# Editing an antibody Fv against a YgdI/YgdR family lipoprotein

The target is a YgdI/YgdR family lipoprotein from Verrucomicrobiaceae.

Target sequence: MIQRFCFALAALAMLACTSCSSSHYKITLRDGREFMTASKPEYNSKTGYYKFRALNDKDALIRSDEILMMNEL

Starting Fv, numbered sequentially along each chain: VH: EVQLQESGPSLVKPSQTLSLTCSVTGDSITSGLWSWIRKFPGNKLEYMGYILGLGGTNYHPSLKSRISITRDTSKNQYYLQLNSVTTEDTATYYCARAIKNYWGQGTSVTVSS VL: DIVLTQSPATLSVTPGDSVSLSCRASQSISSVLHWYQQKSHESPRLLIKYASTLQSGIPSRFSGSGSGTDFTLSINSVETEDFGMYFCQQIRSIPFTFGGGTKLEIK

Folding the sequences together gives this model.
């Protein structure tokens, strides 16, 4: 039941995904640092890291437990 | 309805500092990315830089030695300072919220002796 | 810096014509490109975000396509209100840059 809801919500979000096209996020770290991404951060469950393209045109990795919040810009 | 409004002098002498204010209503400047952009005579646009809600900045490399973008969250304003201006800095200056694309009306600045 | 080259510089058309405006990036910017319209004495108005997503409130005669280095803004059946300047902008890499613009004018 709950898993079907999660799949349905994910599918519905993709179907309505005109607002999901943003590539820019603000990441706020627990130490107070703040920066912007050029791609949507993607979580890798095998490593525990978020991967994204930074604004310096290089890929970056941040461990999920260092992140306070991520906000779509 | 987010609104941005530029204010400041329309005439600045060479070698002086250009100072502009962007007043923001309808949302807090602590959320989002707040930009300065200018349009030169001849319709060429330049992205000058931005400030994030907690104060992080990024500047165009050609301006980095003389640009400063700051903010005052209690007034919901952010600012441009451009030092040592020349006639080549004559332009219409815009403040803008990037990504979500809200722009001020623009303010014309002439650098002339 | 990523250079965006827009062509043509000027495009003269009659209302009702369909047109395409080109923006070419000096290196891949994926699809991280916006299109703007600017009419005389107005601020830029976002038309297309992320190469192909039509901004809310923009007429459907506007569309965008492309990825990587080559991008196109298309206007199907130009209206008299569409005349003005058109700019592309990349927001993939700092410094963010604009194209030189295309002027769409009445023939």
């Amino acid at each position: 039941m709950i898993q079907r809801f999660c799949f349905a919500l994910a599918a519905l979000a993709m179907l309505a995904c005109t607002s999901c096209s943003s590539s820019h996020y603000k990441i706020t770290l627990r130490d107070g640092r703040e920066f912007m991404t050029a791609s949507k951060p993607e979580y890798n469950s095998k490593t525990g890291y978020y991967k994204f393209r930074a604004l310096n045109d290089k890929d970056a990795l941040i461990r999920s437990d260092e992140i306070l919040m991520m906000n779509e810009l | 309805e987010v609104q941005l409004q530029e204010s400041g002098p329309s005439l600045v002498k060479p070698s002086q500092t250009l100072s502009l204010t962007c007043s923001v209503t309808g949302d807090s400047i602590t959320s989002g990315l707040w930009s300065w952009i200018r349009k030169f005579p001849g319709n060429k646009l330049e992205y000058m830089g931005y400030i994030l809600g907690l104060g992080g900045t990024n500047y165009h490399p050609s301006l980095k030695s003389r640009i400063s973008i700051t903010r005052d969250t209690s007034k919901n304003q952010y600012y441009l300072q451009l030092n040592s201006v020349t006639t080549e800095d004559t332009a219409t200056y815009y403040c803008a919220r990037a990504i979500k694309n809200y722009w001020g009306q623009g303010t014309s600045v002439t650098v002339s002796s | 810096d990523i250079v965006l080259t827009q062509s043509p510089a000027t495009l003269s058309v009659t209302p009702g014509d369909s047109v395409s405006l080109s923006c070419r990036a000096s290196q891949s910017i994926s699809s991280v490109l916006h299109w703007y319209q600017q009419k005389s004495h107005e601020s830029p108005r976002l038309l297309i975000k992320y190469a192909s997503t039509l901004q809310s409130g923009i007429p459907s005669r506007f569309s965008g396509s492309g990825s990587g280095t080559d991008f196109t803004l298309s206007i199907n059946s130009v209206e008299t209100e569409d005349f003005g300047m058109y700019f592309c902008q990349q927001i993939r890499s700092i410094p963010f840059t604009f194209g030189g613009g295309t002027k769409l004018e009445i023939k």

All structures and binding outcomes here are computed predictions of the interface, with no experiment behind them.

## Step 1: Heavy G56S and light Q27R

Heavy Gly56, in CDR-H2, only grazed target Glu34, while light Gln27, in CDR-L1, hydrogen-bonded to target Asp57. Replacing them with serine and arginine was expected to enhance affinity, and the pair entered the working design.

Ser56 packed against Glu34 and hydrogen-bonded to both its side chain and its backbone, and neighbouring heavy Gly55 gained a backbone hydrogen bond to the same residue. Arg27 formed a salt bridge with Asp57. A hydroxyl and a positive charge both suit acidic partners, so either edit could have supplied the gain.

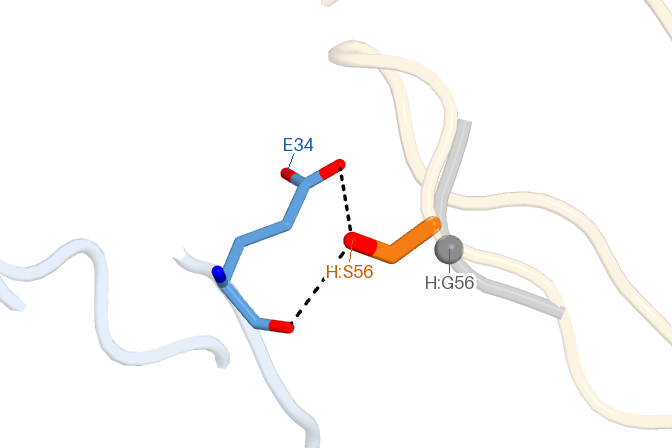
Heavy G56S beside target Glu34, with the old side chain in gray, the new one in orange and the target in blue. In every panel, a dashed line is a polar contact in that particular model; the text counts only contacts that most of the models share.

## Step 2: Heavy G55Q and light Y50W

Heavy Gly55 reached target Glu34 through its backbone. Light Tyr50, in CDR-L2, lay against target Ser22, Ser23 and His24, hydrogen-bonding to Ser22 and His24. The double edit was predicted to be severely damaging and was dropped.

The variant could not be placed on the target with confidence. Tryptophan is bulkier than tyrosine and lacks its hydroxyl, while glutamine cannot easily adopt every backbone shape open to glycine. Either change might have spoiled the fit.

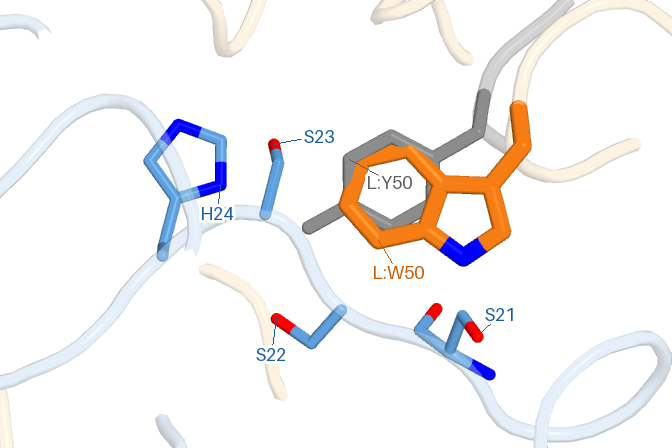
Light Y50W overlaid on the earlier design's pose, with target Ser21, Ser22, Ser23 and His24.

## Step 3: Heavy Y50R and light I91Y

Heavy Tyr50, in CDR-H2, brushed target Met36 and Leu55. Light Ile91, in CDR-L3, packed on target His24 and hydrogen-bonded to it through its own backbone. Together, the edits were expected to reduce affinity sharply, so neither was kept.

No reliable pose emerged. Arginine may have put a charge beside a hydrophobic patch, or the tyrosine ring may have crowded His24.

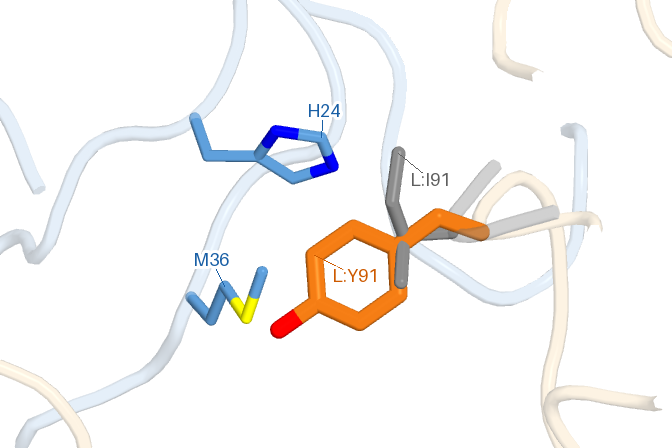
Light I91Y superimposed on the earlier design's pose, near target His24 and Met36.

## Step 4: Heavy L33S and light F96M

Heavy Leu33, in CDR-H1, rested on target Met36, and light Phe96, in CDR-L3, covered both Met36 and Leu55. This pair was predicted to be highly damaging, and the working design stayed as it was.

The binding arrangement became uncertain. Serine removed most of a nonpolar side chain and methionine replaced a rigid ring with a flexible chain, so the cover over Met36 was probably weakened, though the edits could not be judged separately.

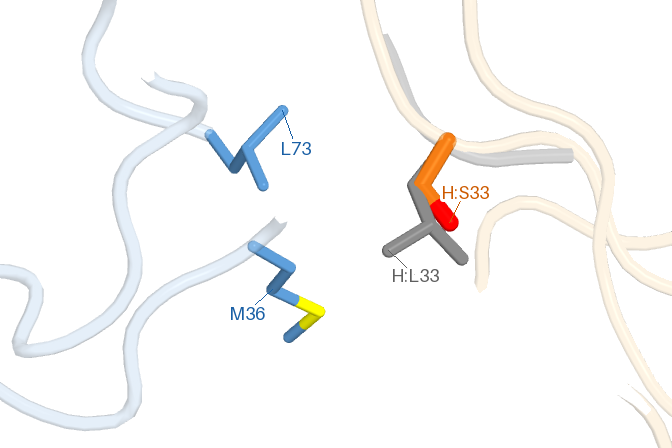
Heavy L33S laid over the earlier design's pose, with target Met36 and Leu73.

## Step 5: Light I91M

Light Ile91 met target His24 through packing and a backbone hydrogen bond. Methionine here was predicted to be advantageous and was carried forward.

Met91 retained the hydrogen bond but not the packing. Light Tyr50 gained a hydrogen bond to the His24 backbone, and light Arg92 gained one to the target Ala54 backbone and packed on Asp57, while heavy Ile99 lost touch with target Leu73. An unbranched, flexible side chain may have let the surrounding loops settle better.

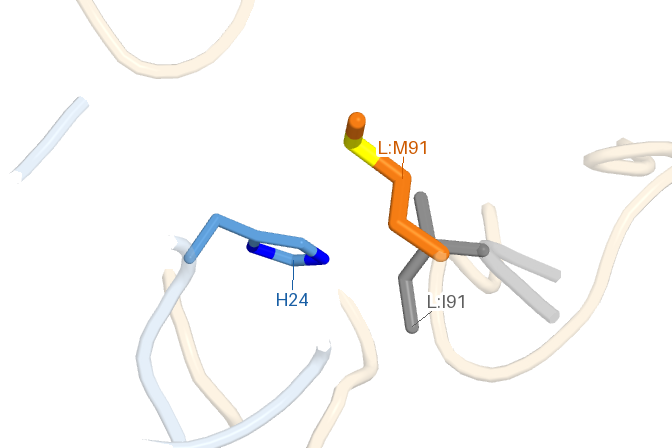
Light I91M next to target His24.

## Step 6: Heavy L54R

Heavy Leu54, in CDR-H2, packed on target Glu34 and made a backbone hydrogen bond to it. The change to arginine was expected to reduce affinity and was not adopted.

Arg54 preserved both interactions and also reached target Thr28, but formed no salt bridge with Glu34. Farther away, light Arg92 lost its Ala54 hydrogen bond and its packing on Asp57. The new charge may have lacked a partner to offset the cost of shedding water.

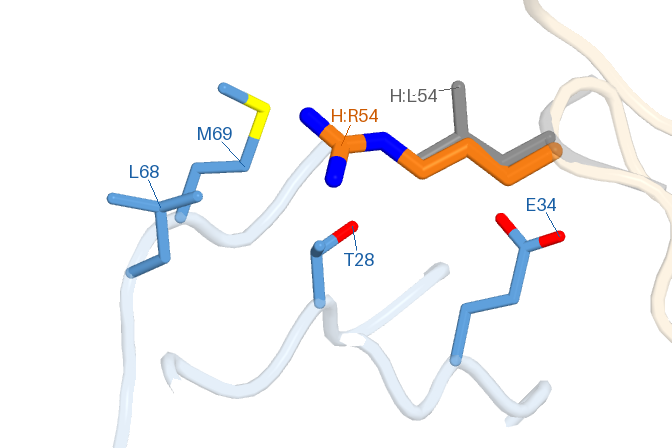
Heavy L54R among target Thr28, Glu34, Leu68 and Met69.

## Step 7: Heavy Y50D and light R92E

Heavy Tyr50 now packed on target Met36. Light Arg92, in CDR-L3, lay against target Ala38, Arg53 and Asp57 and hydrogen-bonded to the Ala54 backbone. Making both positions acidic was predicted to be very damaging, and the variant was set aside.

Glu92 formed a salt bridge with target Arg53, but Asp50 found no lasting contact and the pose shifted. Light Ser93 lost its hydrogen bond to Asp57, and light Ile94 lost its backbone pairing with target Leu55. The new salt bridge apparently could not compensate for the displacement, which either edit might have caused.

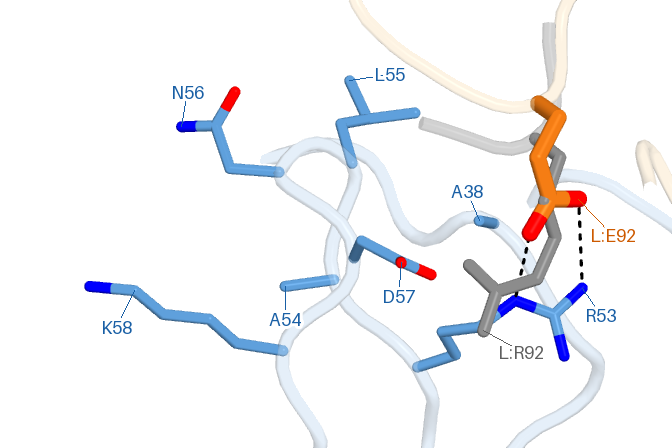
Light R92E with target Ala38 and the stretch from Arg53 to Lys58.

## Step 8: Light V32N and light R92Y

Light Val32, in CDR-L1, sat at the fringe of target Ser22, His24 and Ala38, while light Arg92 contacted Ala38, Arg53, Ala54 and Asp57. A large reduction in affinity was expected from this pair, which was discarded.

No dependable pose was available to inspect. Tyrosine would remove a positive charge near Asp57 and asparagine would make a small nonpolar position polar, but their separate effects remained unknown.

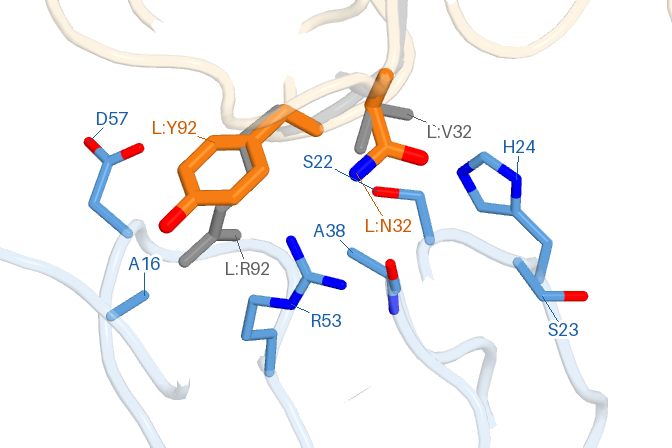
Light R92Y and V32N overlaid on the earlier design's pose, with target Ser22, Ser23, His24, Ala38, Arg53 and Asp57 among the residues drawn.

## Step 9: Heavy G53R

Heavy Gly53, in CDR-H2, made only glancing contact with target Lys26 and Glu34. Arginine in its place was predicted to be strongly damaging and was not retained.

The new side chain pressed against Lys26, bringing like charges together. Heavy Leu33 lost its packing on target Leu73, and light Tyr50 and Arg92 lost hydrogen bonds to the target backbone. Repulsion, perhaps compounded by crowding, was the likely cause.

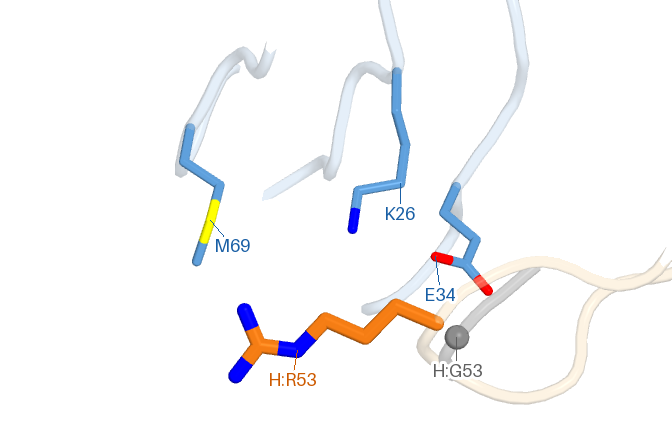
Heavy G53R near target Lys26, Glu34 and Met69.

## Step 10: Heavy S56N and heavy I99V

Heavy Ser56 packed on and hydrogen-bonded to target Glu34, and heavy Ile99, in CDR-H3, packed on target His24. These conservative edits were expected to reduce affinity, leaving the working design unchanged.

Asn56 and Val99 each kept only a faint contact with their partners, and heavy Leu52 came away from target Lys26. Asparagine probably could not reproduce serine's hydrogen-bond geometry, and valine may have been too short. Either could account for the result.

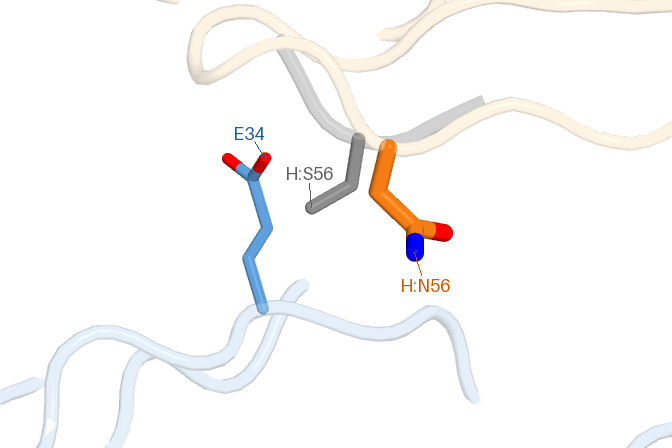
Heavy S56N beside target Glu34.

## Step 11: Heavy L52I and light Y50F

Heavy Leu52, in CDR-H2, packed across target Lys26, Glu34 and Phe35. Light Tyr50 covered target Ser22 to His24 and hydrogen-bonded to the histidine's side chain and backbone. The prediction for the pair was severely damaging, and both edits were dropped.

The model could not settle on a trustworthy pose. Phenylalanine lacks the hydroxyl suited to this polar patch, and isoleucine branches closer to the backbone than leucine. Like step 2, this suggested a need for light Tyr50 without isolating it.

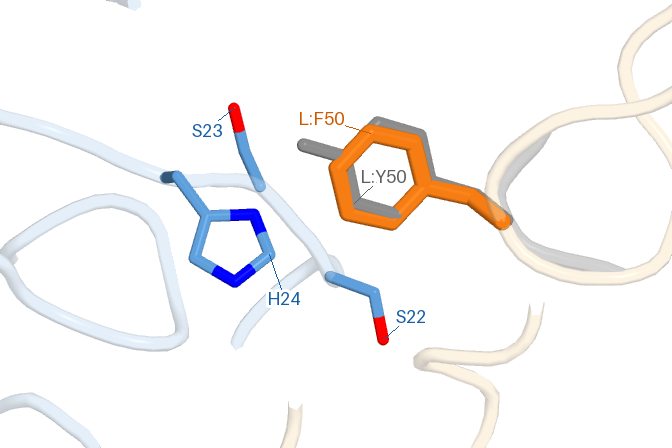
Light Y50F superimposed on the earlier design's pose, with target Ser22, Ser23 and His24.

## Step 12: Light F96V

Light Phe96 spanned target Met36 and Leu55. Shrinking it to valine was expected to reduce affinity, so phenylalanine stayed.

Val96 made no persistent contact with the target. Light Met91 picked up packing on Met36 and light Val32 on His24, but heavy Ser56 lost a hydrogen bond to Glu34, and light Tyr50 and Met91 lost hydrogen bonds to His24. Valine was probably too small to reach the hydrophobic patch, and its neighbours adjusted imperfectly.

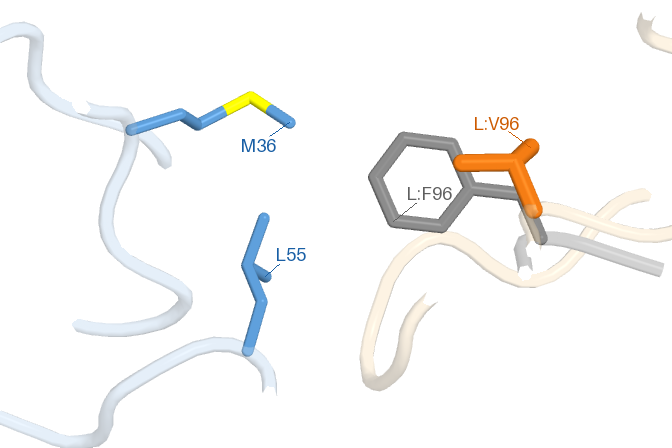
Light F96V with target Met36 and Leu55.

## Step 13: Heavy L54K

Heavy Leu54 still packed on target Glu34 and hydrogen-bonded to it through its backbone. Lysine was predicted to be damaging and was not taken forward.

Like arginine in step 6, Lys54 kept those interactions and reached target Thr28 without forming a salt bridge. Some packing was gained elsewhere, but light Arg92 and Ser93 loosened their hold on target Ala54 and Asp57. An unpaired charge was again a plausible cost.

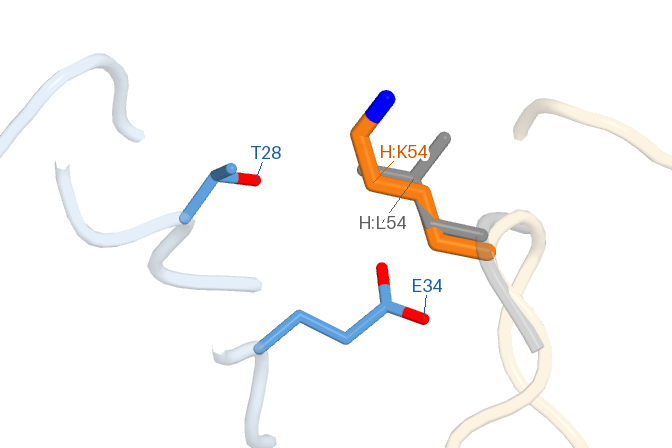
Heavy L54K next to target Thr28 and Glu34.

## Step 14: Heavy Y50F

Heavy Tyr50 packed on target Met36. Removing its hydroxyl was predicted to be tolerated, with essentially no change, and the working design kept tyrosine.

Phe50 touched both Met36 and Leu55, suggesting that this nonpolar patch had little use for the hydroxyl. Light Tyr50 traded a hydrogen bond to the His24 backbone for one to Ser22. Light Arg92 lost the same contacts as in step 6, so that loss alone was unlikely to explain the earlier decline.

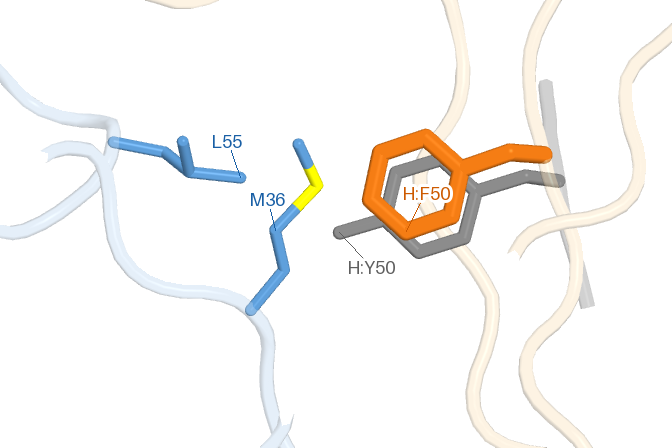
Heavy Y50F beside target Met36 and Leu55.

## Step 15: Heavy Y50S and heavy L54R

Heavy Tyr50 rested on target Met36, and heavy Leu54 engaged target Glu34 through packing and a backbone hydrogen bond. This combination was expected to enhance affinity and became the working design.

Ser50 had no steady contact of its own. Arg54 held on to Glu34 and added a hydrogen bond to the backbone of target Gly32. Heavy Leu52 and Ile99 gained packing on target Leu73, and heavy Asn58 on Leu55, although heavy Ser56 and light Arg92 gave up some contacts.

Since L54R alone had been predicted to be damaging, Y50S made the difference in this background. Removing the ring may have let CDR-H2 reseat so that arginine found a partner. Serine was never tried without Arg54.

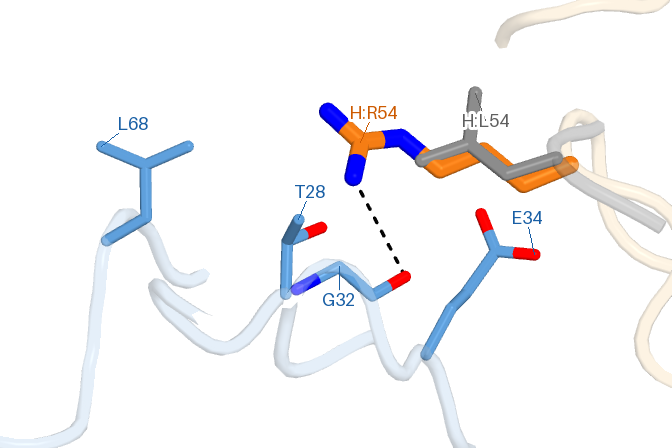
Heavy L54R with target Thr28, Gly32, Glu34 and Leu68.

## What the predictions favor

The best design carried heavy Y50S, L54R and G56S with light Q27R and I91M. Its interface was modelled with confidence, and it was expected to enhance affinity greatly over the starting Fv.

Final sequence: VH: EVQLQESGPSLVKPSQTLSLTCSVTGDSITSGLWSWIRKFPGNKLEYMGSILGRGSTNYHPSLKSRISITRDTSKNQYYLQLNSVTTEDTATYYCARAIKNYWGQGTSVTVSS VL: DIVLTQSPATLSVTPGDSVSLSCRASRSISSVLHWYQQKSHESPRLLIKYASTLQSGIPSRFSGSGSGTDFTLSINSVETEDFGMYFCQQMRSIPFTFGGGTKLEIK

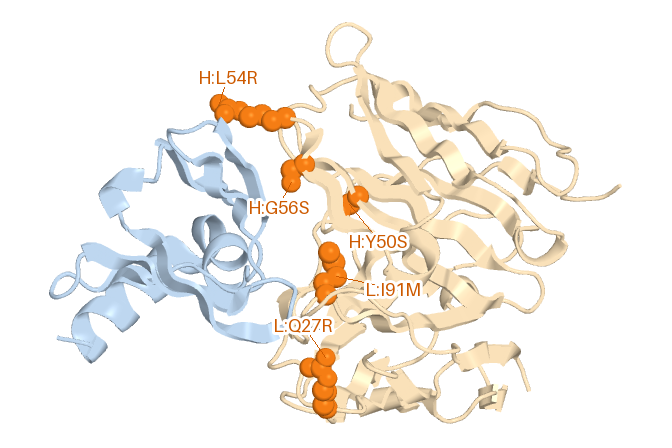
The final complex, with the target in pale blue, the binder in pale orange and the side chains changed from the start as orange spheres.

Along the target strand around Glu34, the predictions favored serine at heavy 56 and leucine at heavy 52, with arginine at heavy 54 when paired with serine at heavy 50. The hydrophobic surface of target Met36, Leu55 and Leu73 was best covered by sizeable nonpolar side chains: heavy Leu33, Leu52 and Ile99, and light Phe96.

Around target His24, the favored design used light Tyr50 for its ring and hydrogen bonding, and flexible light Met91. Target Asp57 was met by salt bridges from light Arg27 and Arg92, and light Ile94 paired its backbone with that of Leu55. Several of these preferences rested only on paired edits or modelled contacts.

The predictions argued against arginine at heavy 53 beside target Lys26, a small side chain at light 96, and a positive charge at heavy 54 while heavy Tyr50 remained. More tentatively, they disfavored charged residues at heavy 50 and replacing light Tyr50 or Arg92.